# Shaping a nanobody against NAD(P)H-hydrate epimerase

The target is NAD(P)H-hydrate epimerase from Streptomyces, possibly just one domain of the enzyme. The site combines a helix segment with neighbouring loops and strands. The binder is a 118-residue nanobody. Every structure and outcome here comes from computation, not experiment.

Target sequence: MRSAHRVETVRTAERTLMARLPDGALMQRAAAGLAAACADILPRRVYGSRVVVLTGSGDNGGDALYAGARLARRGAGVTAVLLSPDRTHQAALAADADDAVVAVDLPSGIEADTGEVYGEAVRADLTVTFGTHKPGLLVDPARTYAGSVRLVDIGLADTLPATPALESLQ

Starting nanobody: QVKLEESGGGLVQAGGSLRLSCAASGSISNVRSLGWFRQAPGKEREFVADIQTIISKPYYADSVKGRFTIYRDNYKNTVYLQMNSLKPEDTAVYYCNAYEKSYDYDYWGQGTQVTVSS

Predicted starting complex, target first:
């Protein structure tokens, strides 16, 4: 059973939790989880293949998540790309066929609360999402863009409402 | 803790095809790759292909790209290696391999012989 909450609900829960924590603690949890998720999918046997991490340049810590993705660097390599919406699709298309594409939080171009896709959107091999799922990761058509979904716990359980916006068996 | 059972080997003429199967069982929740290595007589065991189990992404050795296809049945925990355009150089014992993350450990099958005659 996977529960999803709308973006504003998540944002409010994050602000509540951040007020109780040292500055940057929530982003450090997210960055550590992202690094672990990227390391978990690095190829072991094929040199030159990479994990390409696509993170937005948003005001809520894209720079910190970018730094966290860079810390996941290994022999096969993790490349972090900080994107505007215009360049996200082109960066995903530029990835080599042997590279794995990781979307941070959500694939760029999907609608987080509705699961709709109105234009171009990133197709990821893995989406690493934080605190809770968002509806767009669990419902079509947007779900088909997310690949496998990894939920990173950042401690939101006590600050999220008991009733989610959506539940899914998978 | 992980058991691997291979099948599908045999004798085939150059240019022919075979499909290998490997069923994984036991404590498989932390298996992160599942695939194939091979060893010809007098040579070191070498990587052929595997699938990263989290994202279902295949990887291939250069020597088999375009000729071999690896794919997985997630419900049966079985990986398949479709080997096309076989060459005498592909003659080897093929070993199923599973990498288990929790112990940083590789499990191996008993091997299945593939012989490609000229």
């Amino acid at each position: 059973m996977r529960s999803a909450h709308r973006v504003e609900t998540v944002r409010t829960a994050e602000r509540t939790l951040m007020a109780r924590l040292p500055d940057g603690a929530l982003m450090q949890r997210a960055a550590a989880g992202l690094a672990a998720a990227c390391a978990d999918i690095l190829p072991r046997r094929v040199y030159g293949s990479r994990v390409v991490v696509l993170t937005g340049s948003g005001d809520n810590g894209g720079d910190a998540l970018y730094a966290g993705a860079r810390l996941a660097r290994r022999g096969a390599g993790v490349t972090a790309v900080l994107l505007s919406p215009d360049r996200t699709h082109q960066a995903a298309l530029a990835a080599d066929a042997d590279d794995a594409v990781v979307a941070v939080d959500l694939p760029s171009g999907i609608e987080a609360d509705t699961g709709e896709v109105y234009g171009e959107a990133v197709r990821a091999d893995l989406t690493v999402t934080f605190g809770t799922h968002k509806p767009g990761l669990l419902v079509d058509p947007a779900r088909t863009y997310a690949g496998s979904v990894r939920l990173v716990d950042i401690g939101l359980a006590d600050t999220l409402p008991a009733t989610p916006a959506l539940e899914s068996l998978q | 803790q992980v058991k691997l059972e291979e099948s599908g080997g045999g004798l085939v003429q150059a240019g022919g095809s075979l499909r290998l199967s490997c069923a994984a069982s036991g404590s498989i929740s932390n298996v992160r790759s599942l695939g194939w290595f091979r060893q010809a007589p007098g040579k070191e065991r070498e990587f052929v292909a595997d699938i990263q189990t989290i994202i279902s992404k295949p990887y291939y050795a250069d020597s088999v790209k375009g000729r071999f296809t690896i794919y997985r049945d997630n419900y049966k925990n079985t990986v398949y290696l479709q080997m096309n355009s076989l060459k005498p150089e592909d003659t080897a014992v093929y070993y199923c391999n599973a990498y288990e993350k929790s112990y940083d450990y590789d499990y191996w099958g008993q091997g299945t012989q593939v012989t490609v005659s000229s």

Numbering is sequential along each chain, without an antibody numbering scheme. On the target, helical Asp40 and Ile41 lead into a loop bearing Pro43, Arg44, Arg45 and Val46. Another loop presents acidic Asp98 and Asp99, and the site also includes Asp125, Leu126 and Ser148.

All substitutions are in the nanobody, in its binding loops, CDR1 to CDR3. Each trial modifies the best design so far, called the reference, and is ranked against it. The starting nanobody is the first reference.

## Trial 1: leucine in place of Ile54, tyrosine in place of Lys57

Q: How do these two CDR2 substitutions fare?

A: The variant ranks far lower and cannot be placed reliably on the target. In the reference, Ile54 rests against the target's Asp40 and Ile41, while Lys57 hydrogen-bonds to the backbone of target Ala97 and Asp99. Tyrosine lacks the positive charge that plausibly suits this acidic loop, though leucine's different branching could also matter.

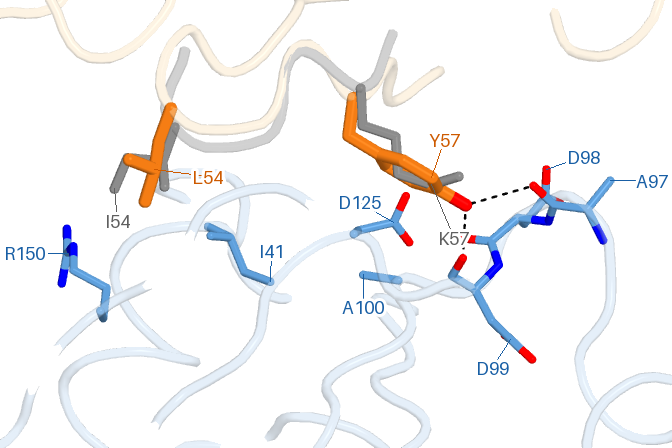
Tyrosine in place of Lys57 and leucine in place of Ile54, with old side chains gray, new ones orange and target residues, including Ile41, Asp98 and Asp99, blue. The close-ups each come from a single predicted structure, whose polar contacts are dashed; the text follows the consensus of the predictions, so the two can differ.

## Trial 2: glutamate in place of Gln52, aspartate in place of Tyr59, threonine in place of Tyr99

Q: What comes of two acids in CDR2 and a smaller residue in CDR3?

A: They rank far lower, with no dependable binding geometry. Gln52 normally hydrogen-bonds to the backbone of target Asp40, where glutamate might be repelled. The other substitutions remove rings that cover the target's Pro43, Val46 and Arg44.

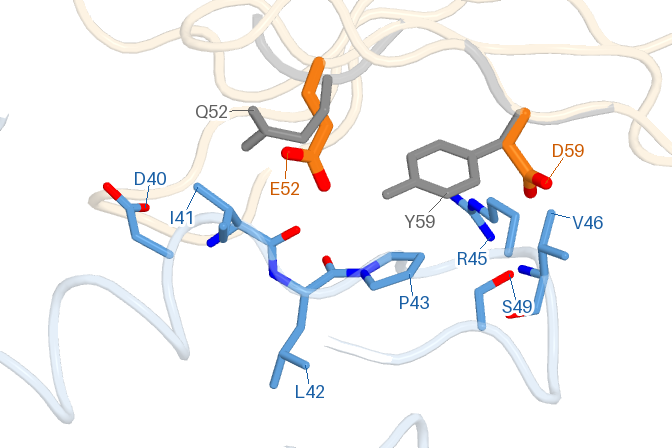
Aspartate in place of Tyr59 and glutamate in place of Gln52, overlaid on the reference pose with target Asp40, Pro43 and Val46.

## Trial 3: valine in place of Ile55, phenylalanine in place of Tyr59

Q: What happens when CDR2 sheds one carbon and one hydroxyl?

A: The design ranks far lower, and its placement is uncertain. The reference's Ile55 lies against target Ile41 and Asp125, and its Tyr59 against Pro43 and Val46. These contacts do not explain so large a response to such conservative changes.

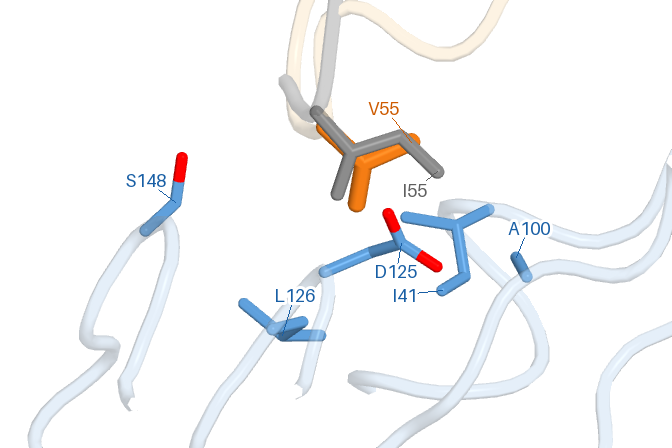
Valine in place of Ile55, with target Ile41, Asp125 and Leu126.

## Trial 4: glutamine in place of Ile54, glutamate in place of Lys57, methionine in place of Tyr99

Q: How does a set that includes a charge reversal compare?

A: It ranks far lower, and no trustworthy complex emerges. Glutamate would probably be repelled by the target's Asp98 and Asp99, which Lys57 touches. However, the set also puts a polar group near target Ile41 and removes the ring beside Arg44.

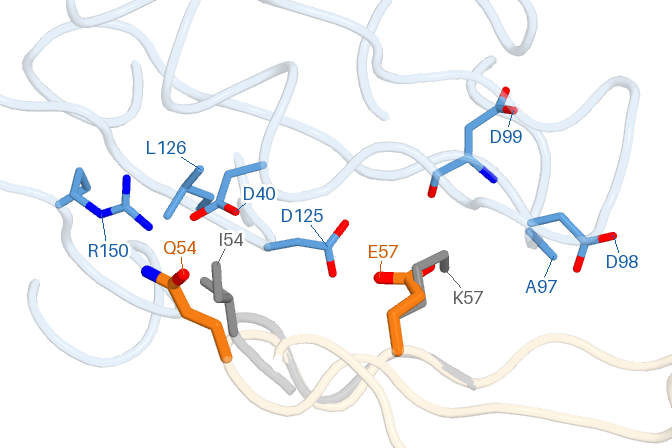
Glutamate in place of Lys57 and glutamine in place of Ile54, overlaid on the reference pose with target Asp40, Asp98 and Asp99.

## Trial 5: asparagine in place of Gln52, arginine in place of Lys101

Q: What follows from a shorter amide in CDR2 and a larger base in CDR3?

A: The pair ranks higher and becomes the reference. Asn52 preserves the hydrogen bond to target Asp40's backbone and the contact with Ile41. Arg101 keeps the salt bridge to Asp40 and also reaches target Ala39, while the binder's Ile54 loses touch with Asp40. The extra reach may help, but neither substitution is tested alone.

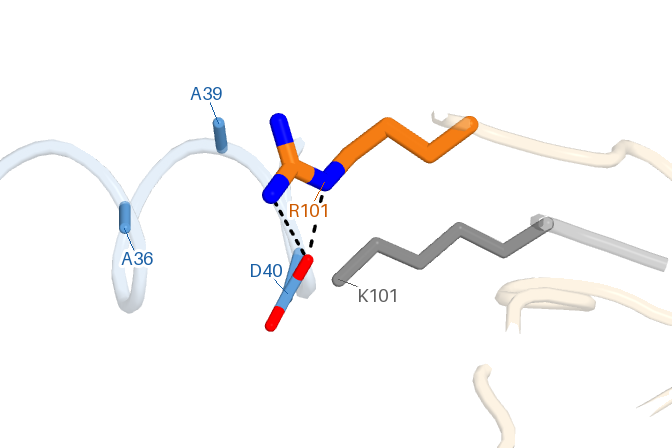
Arginine in place of Lys101, with target Ala36, Ala39 and Asp40.

## Trial 6: leucine in place of Asn52, lysine in place of Arg101, isoleucine in place of Tyr103

Q: Where do one substitution in CDR2 and two in CDR3 leave the design?

A: It ranks far lower. Leu52 touches target Ile41, but its side chain cannot hydrogen-bond to Asp40. Lys101 retains its salt bridge yet misses target Ala39, and the binder's Arg32 trades its salt bridge with Asp40 for a backbone hydrogen bond. Position 103 has no consistent contact either way, so disruption around Asp40 seems the likelier cause.

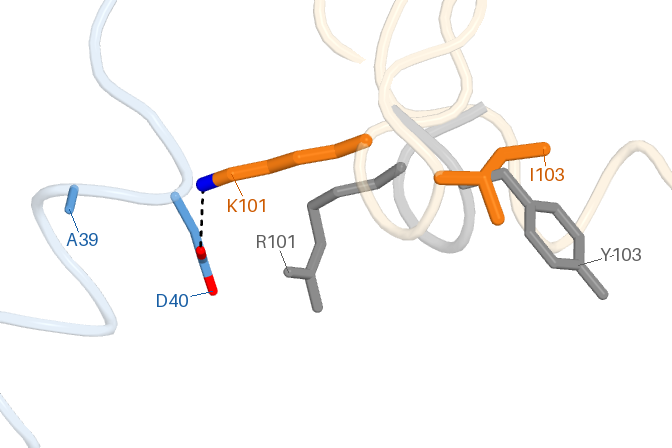
Lysine in place of Arg101 and isoleucine in place of Tyr103, with the old binder overlaid on the new pose by target Ala39 and Asp40.

## Trial 7: serine in place of Asn52, phenylalanine in place of Tyr59, threonine in place of Tyr99

Q: How does trimming three interface side chains turn out?

A: The result ranks far lower, without a credible docked arrangement. Serine may be too short for Asn52's bond to target Asp40. Tyr59, which now also touches target Ser49, loses its hydroxyl, and threonine offers Arg44 less surface than tyrosine does.

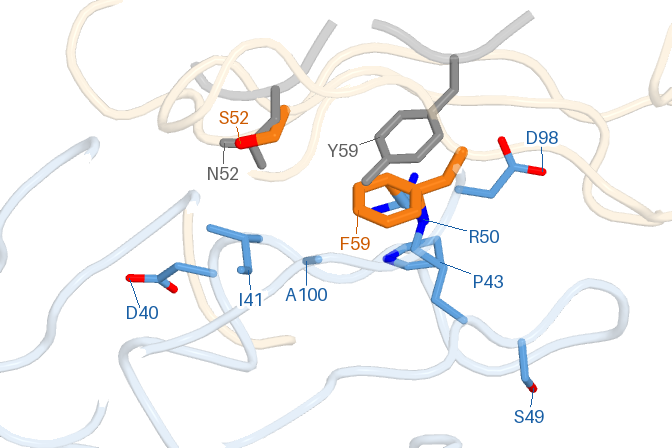
Phenylalanine in place of Tyr59 and serine in place of Asn52, with target Asp40, Pro43 and Ser49.

## Trial 8: valine in place of Ile55, arginine in place of Tyr99, valine in place of Arg101

Q: What is the effect of two valines and a relocated positive charge?

A: Together they rank far lower. Val55 keeps isoleucine's contacts with target Ile41, Asp125 and Leu126. Arg99, however, brings like charge close to target Arg44, a plausible penalty, and Val101 only grazes Asp40. Salt bridges form elsewhere, but the binder's Phe47 and Tyr59 both leave target Val46.

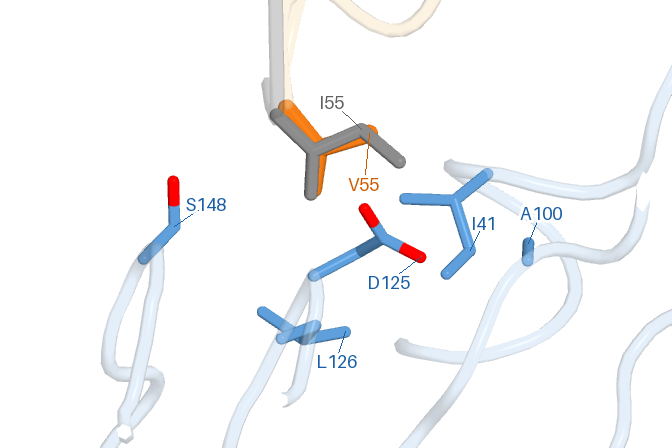
Valine in place of Ile55, with target Ile41, Asp125 and Leu126.

## Trial 9: histidine in place of Arg32, asparagine in place of Lys57, histidine in place of Arg101

Q: How does the design respond to replacing one base in each CDR?

A: It ranks far lower. Histidine is mostly uncharged at neutral pH, and both salt bridges to target Asp40 disappear, though His32 still touches it and His101 meets Ala39. Asn57 loses the hydrogen bond to target Ala97 and only brushes that loop. Losing charge at both acidic patches probably contributes.

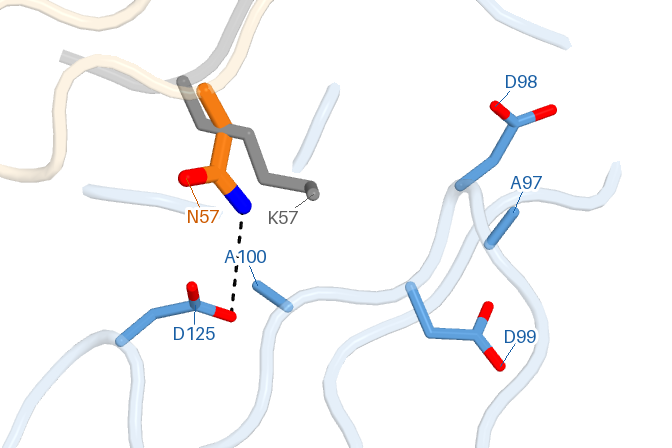
Asparagine in place of Lys57, with target Ala97, Asp98 and Asp99.

## Trial 10: lysine in place of Arg32, threonine in place of Tyr59, threonine in place of Asn97

Q: What do a lysine in CDR1 and threonines in CDR2 and CDR3 do?

A: This combination ranks lower. Lys32 maintains the salt bridge with target Asp40. Thr59 still meets target Pro43 and Val46 but not Ser49, and position 97 has no stable contact before or after. The smaller surface at 59 may be the cost.

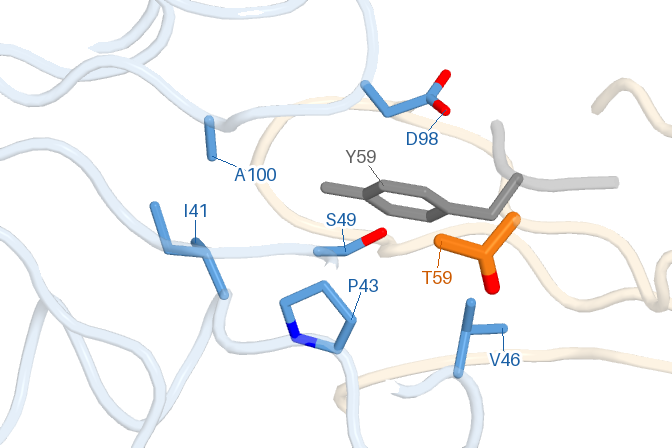
Threonine in place of Tyr59, with target Pro43, Val46 and Ser49.

## Trial 11: leucine in place of Arg32, valine in place of Asn52, aspartate in place of Tyr99

Q: How do nonpolar residues in CDR1 and CDR2 fare alongside a CDR3 acid?

A: They rank far lower. The binder's new Asp99 forms salt bridges with target Arg44 and Arg45, but its Asp106 loses the bridge to Arg44. Leu32 and Val52 give up a salt bridge and a hydrogen bond to target Asp40. The new charge pairs apparently cannot offset these losses.

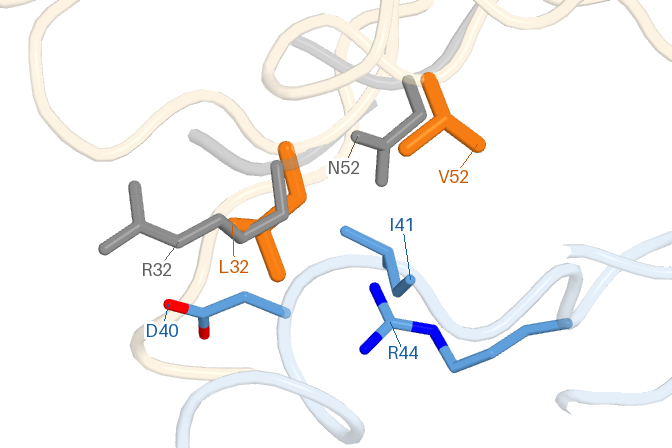
Valine in place of Asn52 and leucine in place of Arg32, with target Asp40, Ile41 and Arg44.

## Trial 12: asparagine in place of Asp50, threonine in place of Asn52

Q: What results from these two polar substitutions in CDR2?

A: The variant ranks far lower. Position 50 only skims the target's arginine loop in either form. Thr52 loses the hydrogen bond to target Asp40 and most contact with Ile41, and the binder's Phe47 leaves target Arg45. Polarity alone seems insufficient at 52, although losing the charge at 50 may also count.

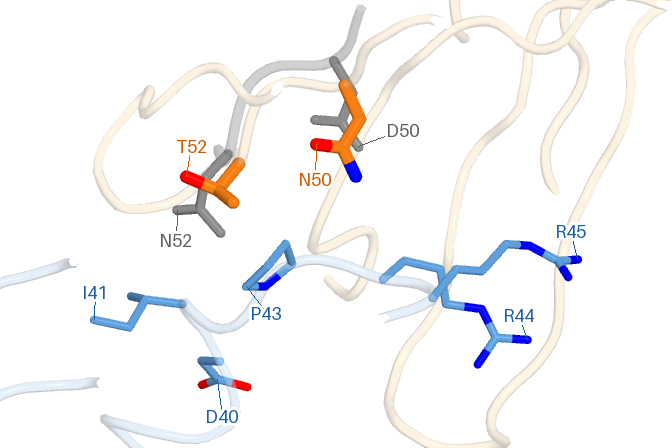
Threonine in place of Asn52 and asparagine in place of Asp50, with target Asp40, Ile41, Pro43 and Arg45.

## Trial 13: tryptophan in place of Asp50, histidine in place of Lys57, histidine in place of Tyr59

Q: How does this trio of aromatic CDR2 residues compare?

A: It ranks far lower, leaving the binder's position unresolved. Tryptophan may crowd the space where Asp50 just reaches target Arg45. Histidine lacks both Lys57's reliable charge beside target Asp98 and some of Tyr59's surface against Pro43.

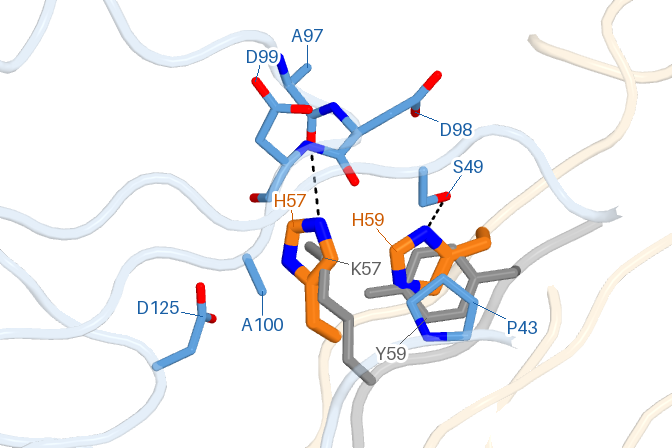
Histidine in place of both Lys57 and Tyr59, with target Pro43, Ser49, Asp98 and Asp99.

## Trial 14: tyrosine in place of Ser33, isoleucine in place of Arg101, aspartate in place of Tyr103

Q: What happens when CDR1 gains a ring and CDR3 becomes more negative?

A: The design ranks higher, and all three substitutions pass into the reference. Ser33 has no lasting contact, whereas Tyr33 hydrogen-bonds to the backbone of target Ile41 and Leu42 and lies against Leu42 and Arg44. Ile101 keeps the contact with target Ala39 but gives up the Asp40 salt bridge. Position 103 still has no consistent partner. Tyr33 is a plausible contributor, though its effect is not isolated.

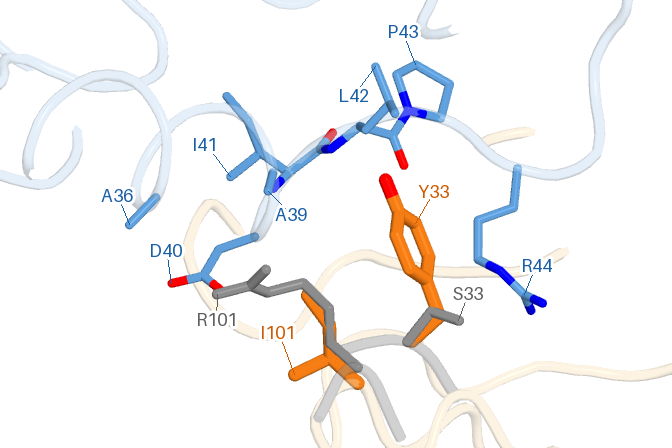
Tyrosine in place of Ser33 and isoleucine in place of Arg101, with target Ala39, Ile41, Leu42 and Arg44.

## Trial 15: tryptophan in place of Tyr33, phenylalanine in place of Tyr99

Q: What does exchanging two tyrosines for other aromatics do?

A: The variant ranks about level, so the reference stays. Trp33 loses the backbone hydrogen bonds but spreads across target Ile41 through Arg44, perhaps compensating with surface. Phe99 meets target Arg44 as tyrosine does, suggesting that hydroxyl is dispensable.

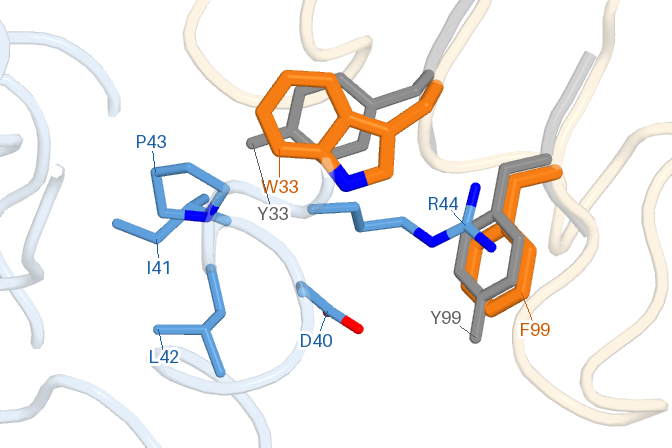
Tryptophan in place of Tyr33 and phenylalanine in place of Tyr99, with target Ile41, Leu42, Pro43 and Arg44.

## Trial 16: phenylalanine in place of Arg32, arginine in place of Ile101

Q: What comes of moving an arginine from CDR1 to CDR3?

A: The move ranks lower. Phe32 touches target Asp40 without a salt bridge, while Arg101 restores one and keeps the contact with Ala39. The binder's Tyr33 no longer rests on target Leu42. The charge may be better placed at 32 than at 101.

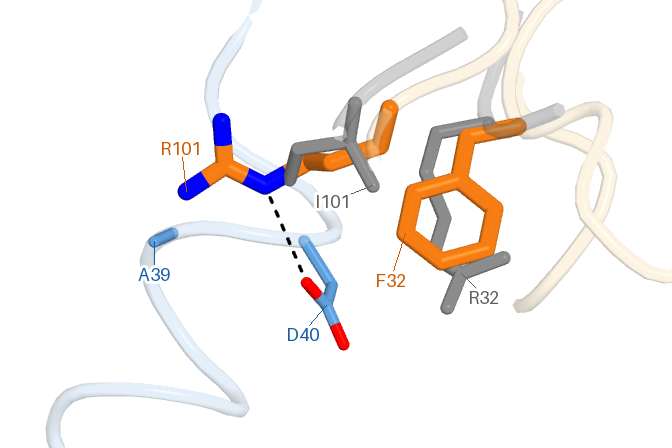
Arginine in place of Ile101 and phenylalanine in place of Arg32, with target Ala39 and Asp40.

## The final design

The best design is that of trial 14, carrying Tyr33, Asn52, Ile101 and Asp103. It ranks far higher than the start, and its interface is predicted with confidence.

Final nanobody: QVKLEESGGGLVQAGGSLRLSCAASGSISNVRYLGWFRQAPGKEREFVADINTIISKPYYADSVKGRFTIYRDNYKNTVYLQMNSLKPEDTAVYYCNAYEISDDYDYWGQGTQVTVSS

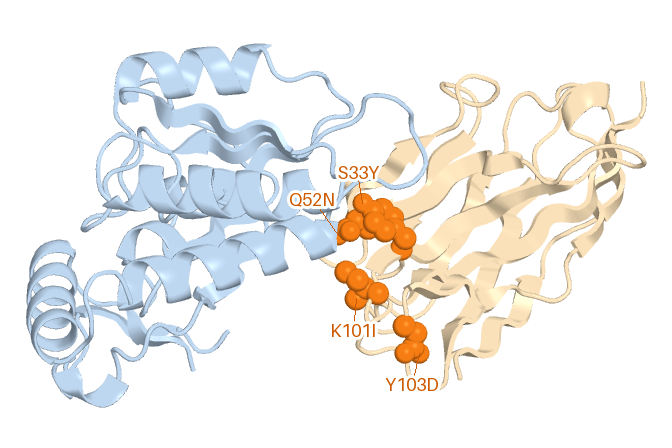
The final complex, with the target pale blue, the binder pale orange and side chains that differ from the start as orange spheres.

## What this target wants from a binder

Every trial combines substitutions, so these preferences are inferences. Around the target's helix, the predictions favor a positive residue at binder position 32 for Asp40, an amide at 52 for that residue's backbone, and isoleucines at 54 and 55 against Ile41. Position 101 can meet target Ala39 with a nonpolar side chain and need not be charged.

Along the target's arginine loop, they favor a large aromatic at binder position 33, tyrosine at 59 over Pro43 and Val46, and an aromatic at 99 against Arg44. Framework Phe37 and Phe47 cover target Arg45, and the binder's Asp106 pairs with both arginines. At the target's acidic loop, the binder's Lys57 bonds to the backbone while its Lys65 pairs with Asp98.

The predictions argue against placing like charges beside target Arg44 or the acidic patches, losing the amide at binder position 52, or replacing Lys57 or Tyr59. They also suggest that a new salt bridge is a poor trade when it costs established contacts with the target's Asp40.